Designing a minibinder against the bacterial ribonuclease VapC

Target sequence: MNILVYAFREDCKDHEQYHTWLIDRLRGDEPVGYNGVIDSNFVRIVTQPKIFQPPSEPETAFTFLRDVRSAPVSTLVQEGPRHWEIFERLCLKAGARANLVPDAYIAALAMENGATLYTADRGFARFPGLRRQHPLEDI

Starting binder, 67 residues: MLNIERYFRPDDRVERAMLRFYEKRAGELETPEEVRRLEERVLRLLREYRRNGRDPEAYSWMRLIGV

Folding the sequences together gives this model.
Amino acid sequence: MNILVYAFREDCKDHEQYHTWLIDRLRGDEPVGYNGVIDSNFVRIVTQPKIFQPPSEPETAFTFLRDVRSAPVSTLVQEGPRHWEIFERLCLKAGARANLVPDAYIAALAMENGATLYTADRGFARFPGLRRQHPLEDI
Amino acid sequence: MLNIERYFRPDDRVERAMLRFYEKRAGELETPEEVRRLEERVLRLLREYRRNGRDPEAYSWMRLIGV
């Protein structure tokens, strides 16, 4: 699950820890990347009444994202010339099908841009060459 | 301070991103000492990236949040 969701929804397990972690990263002095695919998925999840009751209002979700994106350490991470090649390689080597394909897309994004992917989803371990870290296990 | 931009290659995506990060963050700092510390940090990131062959798959300089 998107760790922005955990940091945003007070009714998520460990919300306070994820929120504090996020704020500390945004107030720090090390670069933090954001991306449109990740952020649009965040909005979809938090506004979904089948997932959250009550669902978040879209305005509240976009305000949260605006705060994250506008932080001085925040920088845009986008697909570049090598993203598609890396994405294909990950899908074929990790056997990514269906719901795992979007994960491979994000993994390729991190790898092409020199980023460590921060996620609570241990399923990302399947992607060879991906640098990843659990937010609450960052010493 | 004005010279840091000369260190970055405009044809390398990661180096451009490092420079953009520097420019955005420097615009929010209030003291010369804060800017100097930022310059030292960004130049260290650049040196480490180059020491790793300018290979973004081999070197991590930033955090991507989160899925």

The binder's short strand, around residues 62 to 65, runs between two target strands, hydrogen bonding to the backbone at Pro31 and Gly33 on one side and Thr116 and Tyr118 on the other. The loop before it reaches target Arg82, Arg89 and Met111. The binder's first helix lies across target Pro31, Pro72 and Pro81, and its second approaches target Asp29.

All structures and binding effects described here are computed, and none has been measured. Each step edits the current lead and is compared with it.

1. Arg20→Gln changes a residue in the binder's first helix that has no lasting contact with the target. Computed binding holds level, and the starting design remains the current lead. Glutamine finds no steady partner either, so the charge here seems to matter little.

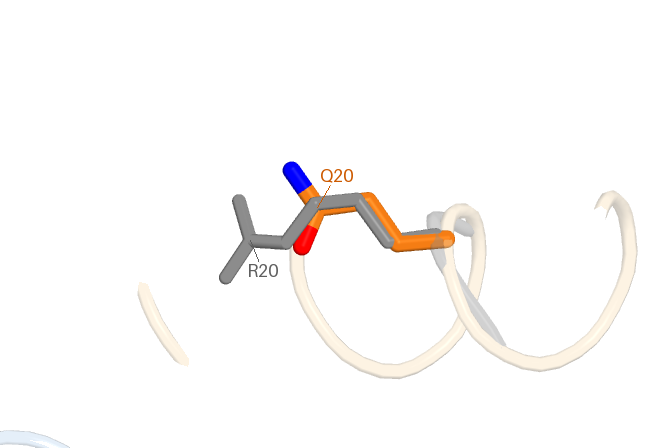
Arg20→Gln, with the old side chain in gray and the new in orange; target residues, blue in these close-ups, are too distant to appear. Each close-up shows one of several predicted models, with close polar atoms joined by dashes; a bond that most other predictions lack is treated as absent in the text.

2. Pro56→Glu and Glu57→Lys alter the loop before the strand. The proline rests on target Glu112, while the glutamate forms salt bridges with target Arg82 and Arg89. Computed binding goes down sharply, and both edits are dropped. The binder can no longer be placed reliably. Each edit plausibly sets like charges together, but their effects cannot be separated.

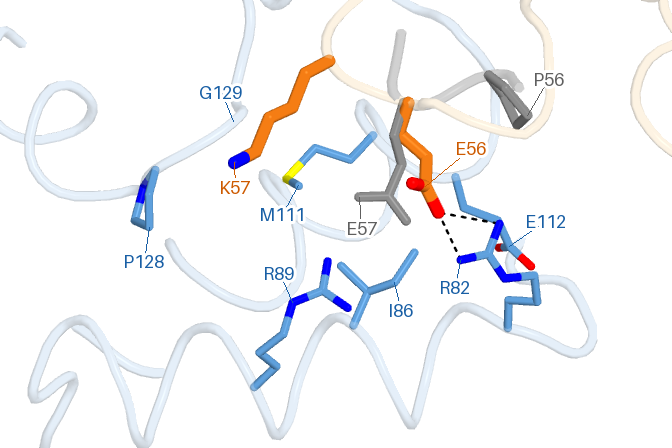
Pro56→Glu and Glu57→Lys, with target Arg82, Arg89, Met111 and Glu112.

3. Leu45→Tyr and Leu64→Phe come together. Leu45, in the second helix, only grazes target Pro31; Leu64, on the strand, fills a pocket lined by target Ile38, Val77, Leu109, Ala110 and Leu117. Computed binding goes up, and both edits enter the current lead. Tyr45 now lies against Pro31, and Phe64 adds target Tyr34 and Asn35 to the leucine's contacts. Fuller packing is the likely reason, though neither edit can be credited alone.

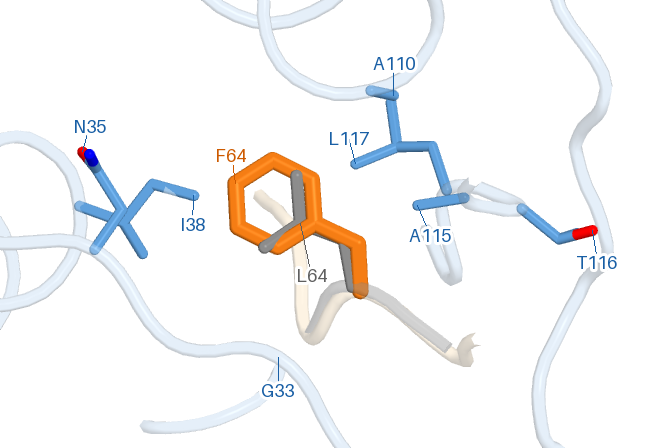
Leu64→Phe among target Gly33, Asn35, Ile38, Ala110 and Leu117.

4. Arg13→Val replaces a first-helix residue that hydrogen bonds to the target's Gln78 backbone and Asn113, lies over Gly80 and Pro81, and pairs with Glu112. The result is a large drop in computed binding, so arginine stays. Valine touches only Gly80 and Glu112, and is probably too short and nonpolar to serve this patch.

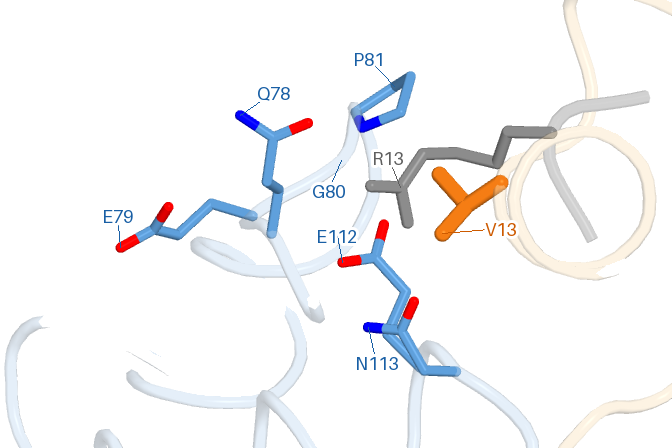
Arg13→Val beside target Gln78, Gly80, Pro81, Glu112 and Asn113.

5. Phe64→Lys swaps the ring in the pocket by target Ile38 and Leu117 for a charged chain. Computed binding goes down steeply, and the edit is discarded. No dependable bound arrangement emerges, presumably because burying a charge among nonpolar side chains is costly.

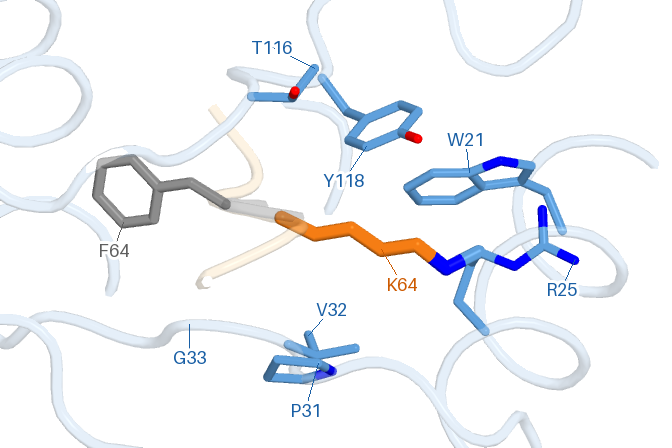
Phe64→Lys, shown with target Trp21, Arg25, Pro31, Thr116 and Tyr118.

6. Met62→Leu and Phe64→Ile change two strand residues. Met62 spreads over target Pro31, Val32, Gly33, Thr75, Val77 and Ala115, next to Phe64 in its pocket. Computed binding is about the same, and the current lead stands. Both replacements touch fewer residues but keep their backbone bonds to the target strand. These positions appear to accept more than one hydrophobic shape, which also cautions against crediting step 3 to phenylalanine alone.

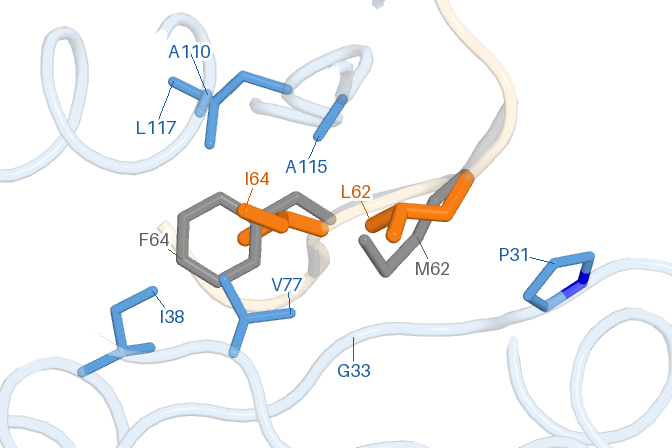
Met62→Leu and Phe64→Ile, with target Pro31, Val77, Ala110, Ala115 and Leu117.

7. Tyr45→Thr removes the ring on target Pro31, while Gly66→Trp enlarges a residue just past the strand that bonds to the target's Tyr118 backbone. Computed binding goes far down, and neither edit is kept. Thr45 has no stable contact. Trp66 reaches target Ile38, Ile106 and Leu117, while binder Val67 loses Ile38. Lost packing at 45, crowding at 66, or both could be responsible.

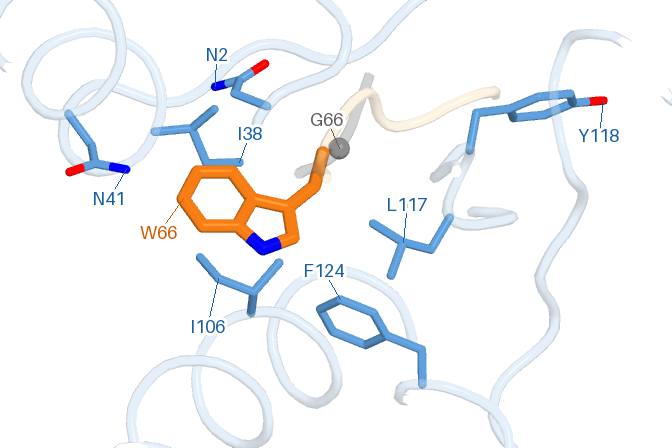
Gly66→Trp near target Asn2, Ile38, Ile106, Leu117 and Tyr118.

8. Phe64→Tyr adds a hydroxyl to the ring enclosed by target Ile38, Leu109 and Leu117. Down goes computed binding, and phenylalanine is retained. Tyrosine keeps every contact and adds target Ile106, but its hydroxyl gains no hydrogen bond. As with lysine, the likely problem is a polar group in a greasy pocket.

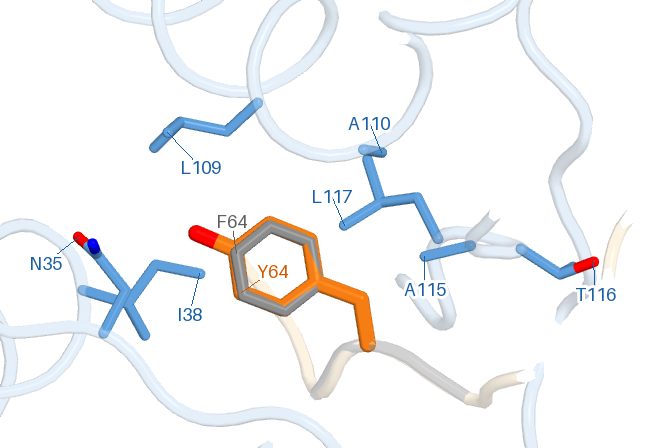
Phe64→Tyr among target Asn35, Ile38, Leu109, Ala110 and Leu117.

9. Lys24→Glu and Glu57→Leu affect separate patches. From the first helix, Lys24 hydrogen bonds to the target backbone at Arg69, Ala71 and Ser74; Glu57 pairs with target Arg82 and Arg89. Computed binding goes down heavily, and the pair is rejected. The complex has no trustworthy model. Glutamate cannot donate lysine's hydrogen bonds and leucine cannot form salt bridges, so either loss might account for it.

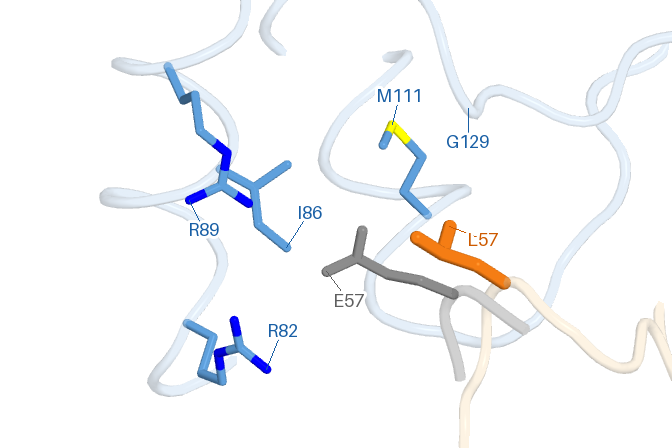
Glu57→Leu facing target Arg82, Ile86, Arg89 and Met111.

10. Glu57→Val changes that loop residue alone, which besides its two salt bridges touches target Ile86 and Met111. Computed binding goes down a long way, so glutamate stays. Valine keeps the Met111 contact and a backbone bond to target Arg131, but both salt bridges and the Ile86 contact vanish. The acid is probably what matters, which also fits steps 2 and 9.

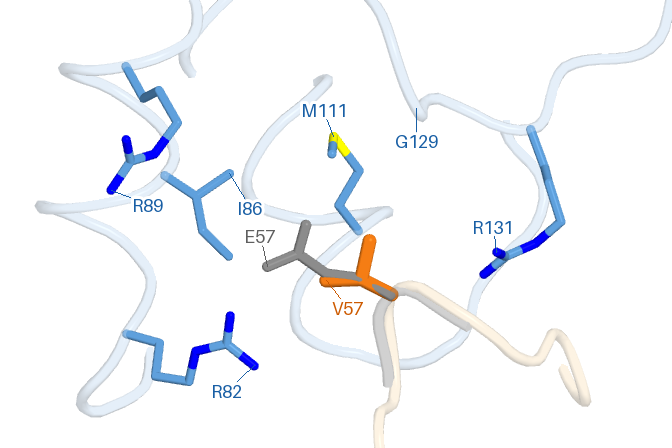
Glu57→Val with target Arg82, Ile86, Arg89, Met111 and Arg131.

11. Arg63→Gln neutralizes a strand residue that pairs with target Glu30, contacts Tyr118 and sits near the target's similarly charged Arg25. Computed binding barely moves, and the edit is not adopted. Glutamine loses the salt bridge but preserves the backbone bonds to target Pro31 and Gly33 and still leans on Tyr118. Relief from repulsion may offset the lost attraction.

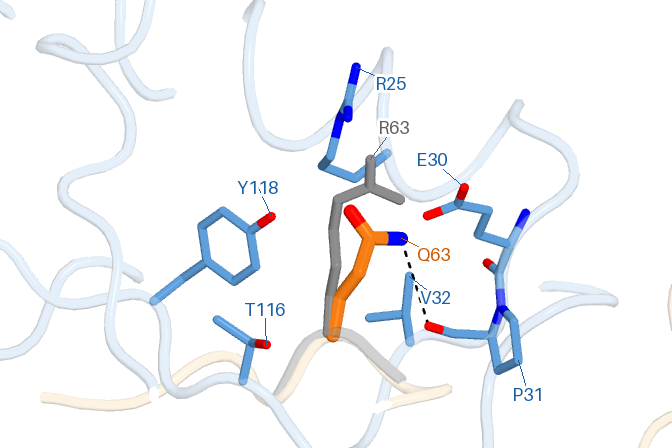
Arg63→Gln near target Arg25, Glu30, Pro31 and Tyr118.

12. Arg13→Tyr puts a ring where arginine covers target Gly80 and Pro81 and bonds to Gln78, Glu112 and Asn113. This time computed binding goes down, leaving the current lead unchanged. Tyrosine keeps the packing and the Gln78 bond, which may explain why it costs less than valine, but forms neither the salt bridge nor the Asn113 hydrogen bond.

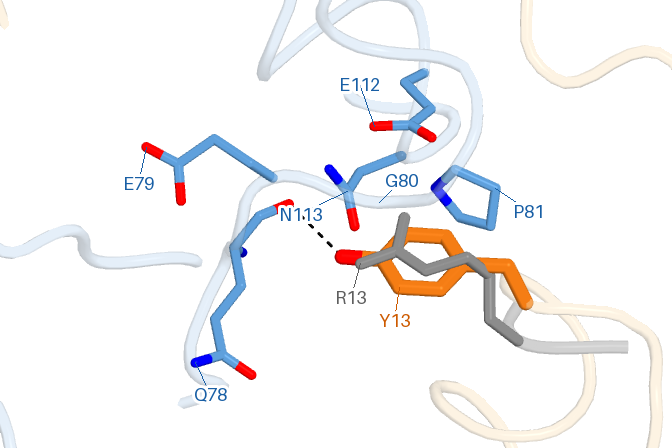
Arg13→Tyr against target Gln78, Gly80, Pro81, Glu112 and Asn113.

13. Arg13→His tries a smaller ring in place of the same arginine, between target Gln78 and Asn113. Computed binding shows no real change, and arginine is carried on. Histidine makes both hydrogen bonds and covers Gly80 and Pro81 without a salt bridge to Glu112. That suggests the bonds and packing matter more than the charge.

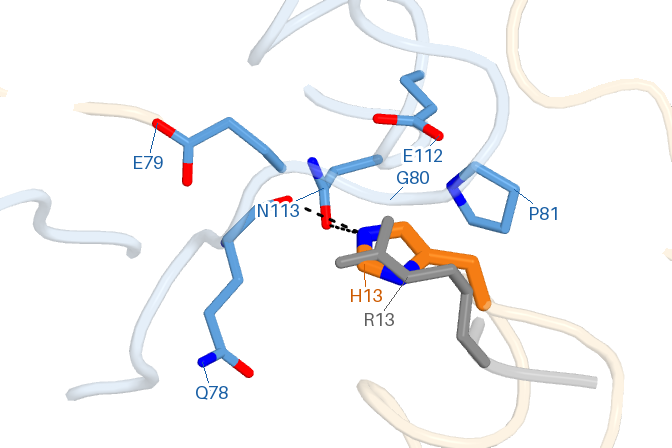
Arg13→His with target Gln78, Gly80, Pro81, Glu112 and Asn113.

14. Arg13→Asn shortens that side chain, and Trp61→Tyr changes a loop residue that rests on target Pro31 and Gly114 and hydrogen bonds to the Asn113 backbone. Computed binding goes down markedly; both edits are set aside. Asn13 makes both of arginine's hydrogen bonds but loses the salt bridge and the packing on Gly80 and Pro81. Tyr61 loses tryptophan's bond to Asn113. Either edit could contribute.

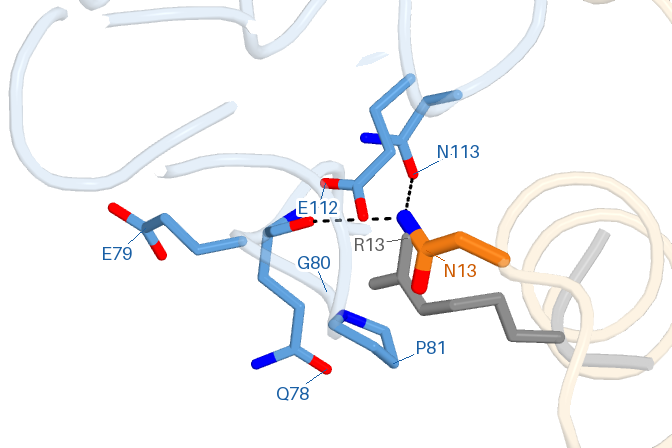
Arg13→Asn beside target Gln78, Gly80, Pro81, Glu112 and Asn113.

15. Glu28→Ser trims a first-helix residue whose only target contact is Pro72. Computed binding goes up, and Ser28 joins the current lead. Serine touches the same proline and gains no new partner, so the contacts do not explain the improvement.

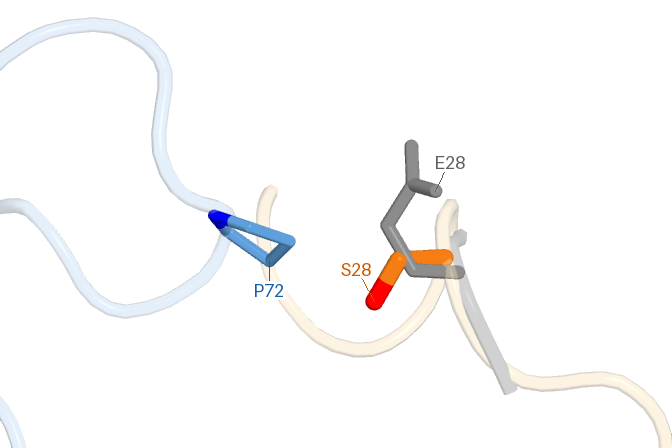
Glu28→Ser next to target Pro72.

16. Phe21→Glu replaces a first-helix ring that lies on target Glu30, Pro31 and Val73. A large fall in computed binding follows, and the ring stays. Glutamate keeps only Pro31, and binder Lys24 loses its bonds to the target's Arg69 and Ala71 backbone. An acid probably suits this partly nonpolar, partly acidic patch poorly and lets the helix shift.

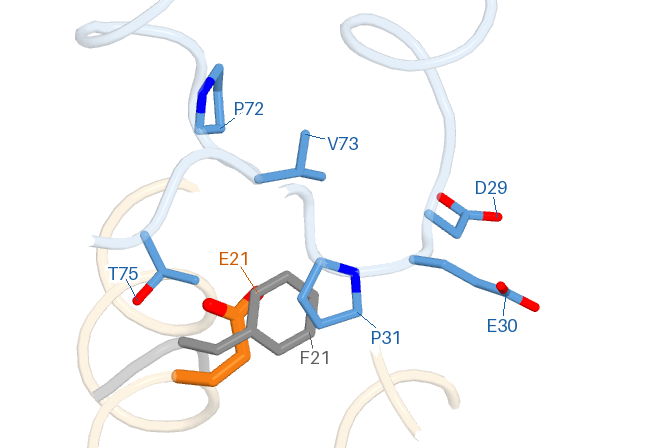
Phe21→Glu near target Asp29, Glu30, Pro31 and Val73.

17. Met62→Pro changes the strand residue that covers target Pro31, Val77 and Ala115 and bonds to the Thr116 backbone. Computed binding goes down drastically, and methionine is kept. Proline touches only target Glu30, and binder Phe64 loses part of its pocket. Lacking a backbone NH, proline likely disrupts the strand pairing that leucine preserved in step 6.

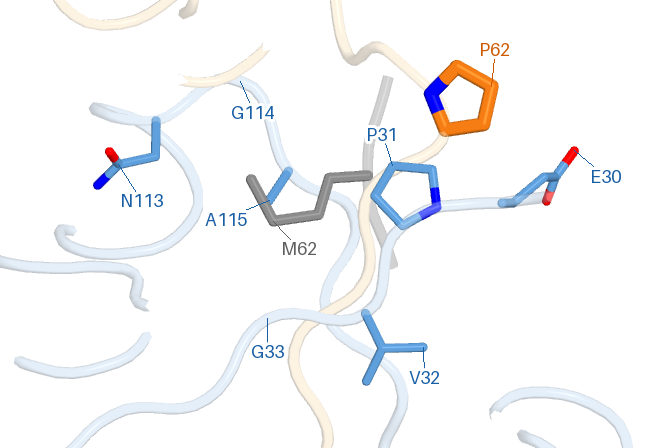
Met62→Pro with target Glu30, Pro31, Val32, Gly114 and Ala115.

18. Arg20→Gln returns alongside Arg63→Lys. Arg20 still has no regular target partner, while Arg63 pairs with target Glu30 and hydrogen bonds to Tyr118. Computed binding is essentially unchanged, so the current lead holds. Gln20 stays free, and Lys63 keeps the salt bridge and backbone bonds but not the Tyr118 hydrogen bond. Both positions again look tolerant.

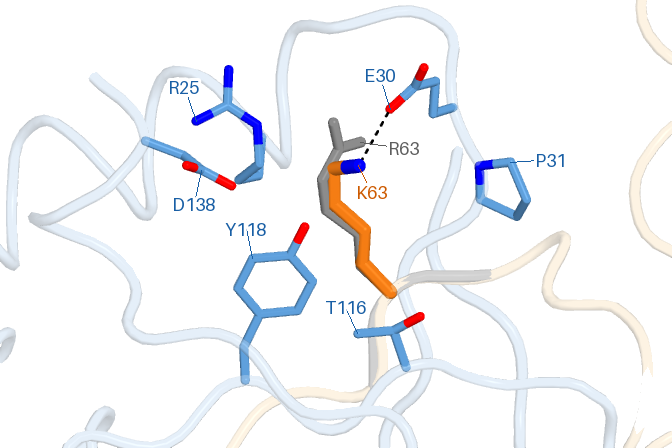
Arg63→Lys near target Arg25, Glu30, Pro31 and Tyr118.

19. Arg41→Tyr changes a second-helix residue that touches target Asp29 and forms a salt bridge with Glu30. Computed binding goes down, and the edit is left out. Tyrosine contacts both acids and hydrogen bonds to Glu30, but a neutral ring seems a poorer match for them than a positive charge.

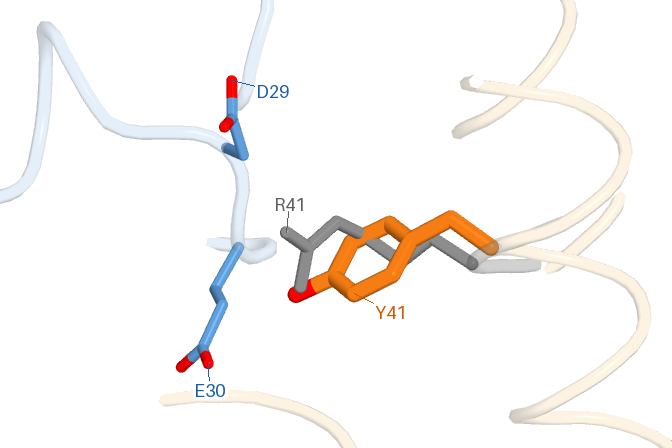
Arg41→Tyr facing target Asp29 and Glu30.

The best design is the one from step 15, carrying Leu45→Tyr, Leu64→Phe and Glu28→Ser. Its computed binding is far above that of the start, and its interface is modelled with confidence.

Final binder: MLNIERYFRPDDRVERAMLRFYEKRAGSLETPEEVRRLEERVLRYLREYRRNGRDPEAYSWMRFIGV

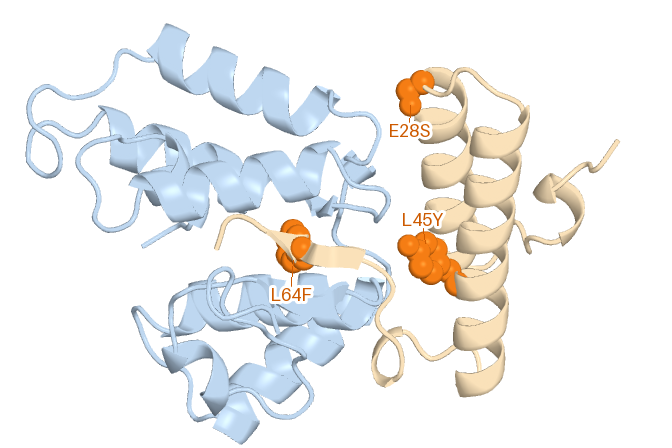
The final complex, with the target in pale blue, the binder in pale orange and the side chains that differ from the start as orange spheres.

For this target, the predictions favor an intact binder strand paired with the target's backbone, with hydrophobic side chains at binder positions 62 and 64. Avoid proline at 62, and a charge or hydroxyl at 64. Position 63 accepts arginine, lysine or glutamine, and position 20 also appears forgiving.

Around the strand, they favor glutamate at binder position 57 facing the target's arginines, phenylalanine rather than an acid at 21, and arginine at 41 beside target Asp29 and Glu30. Position 13 does best with arginine or histidine, which hydrogen bond to target Gln78 and Asn113 while covering Gly80 and Pro81. Serine is preferred to glutamate at 28, for reasons that remain unclear. Binder Lys24, Tyr45, Pro56, Trp61 and Gly66 are sensible to keep, though each was changed only alongside another edit.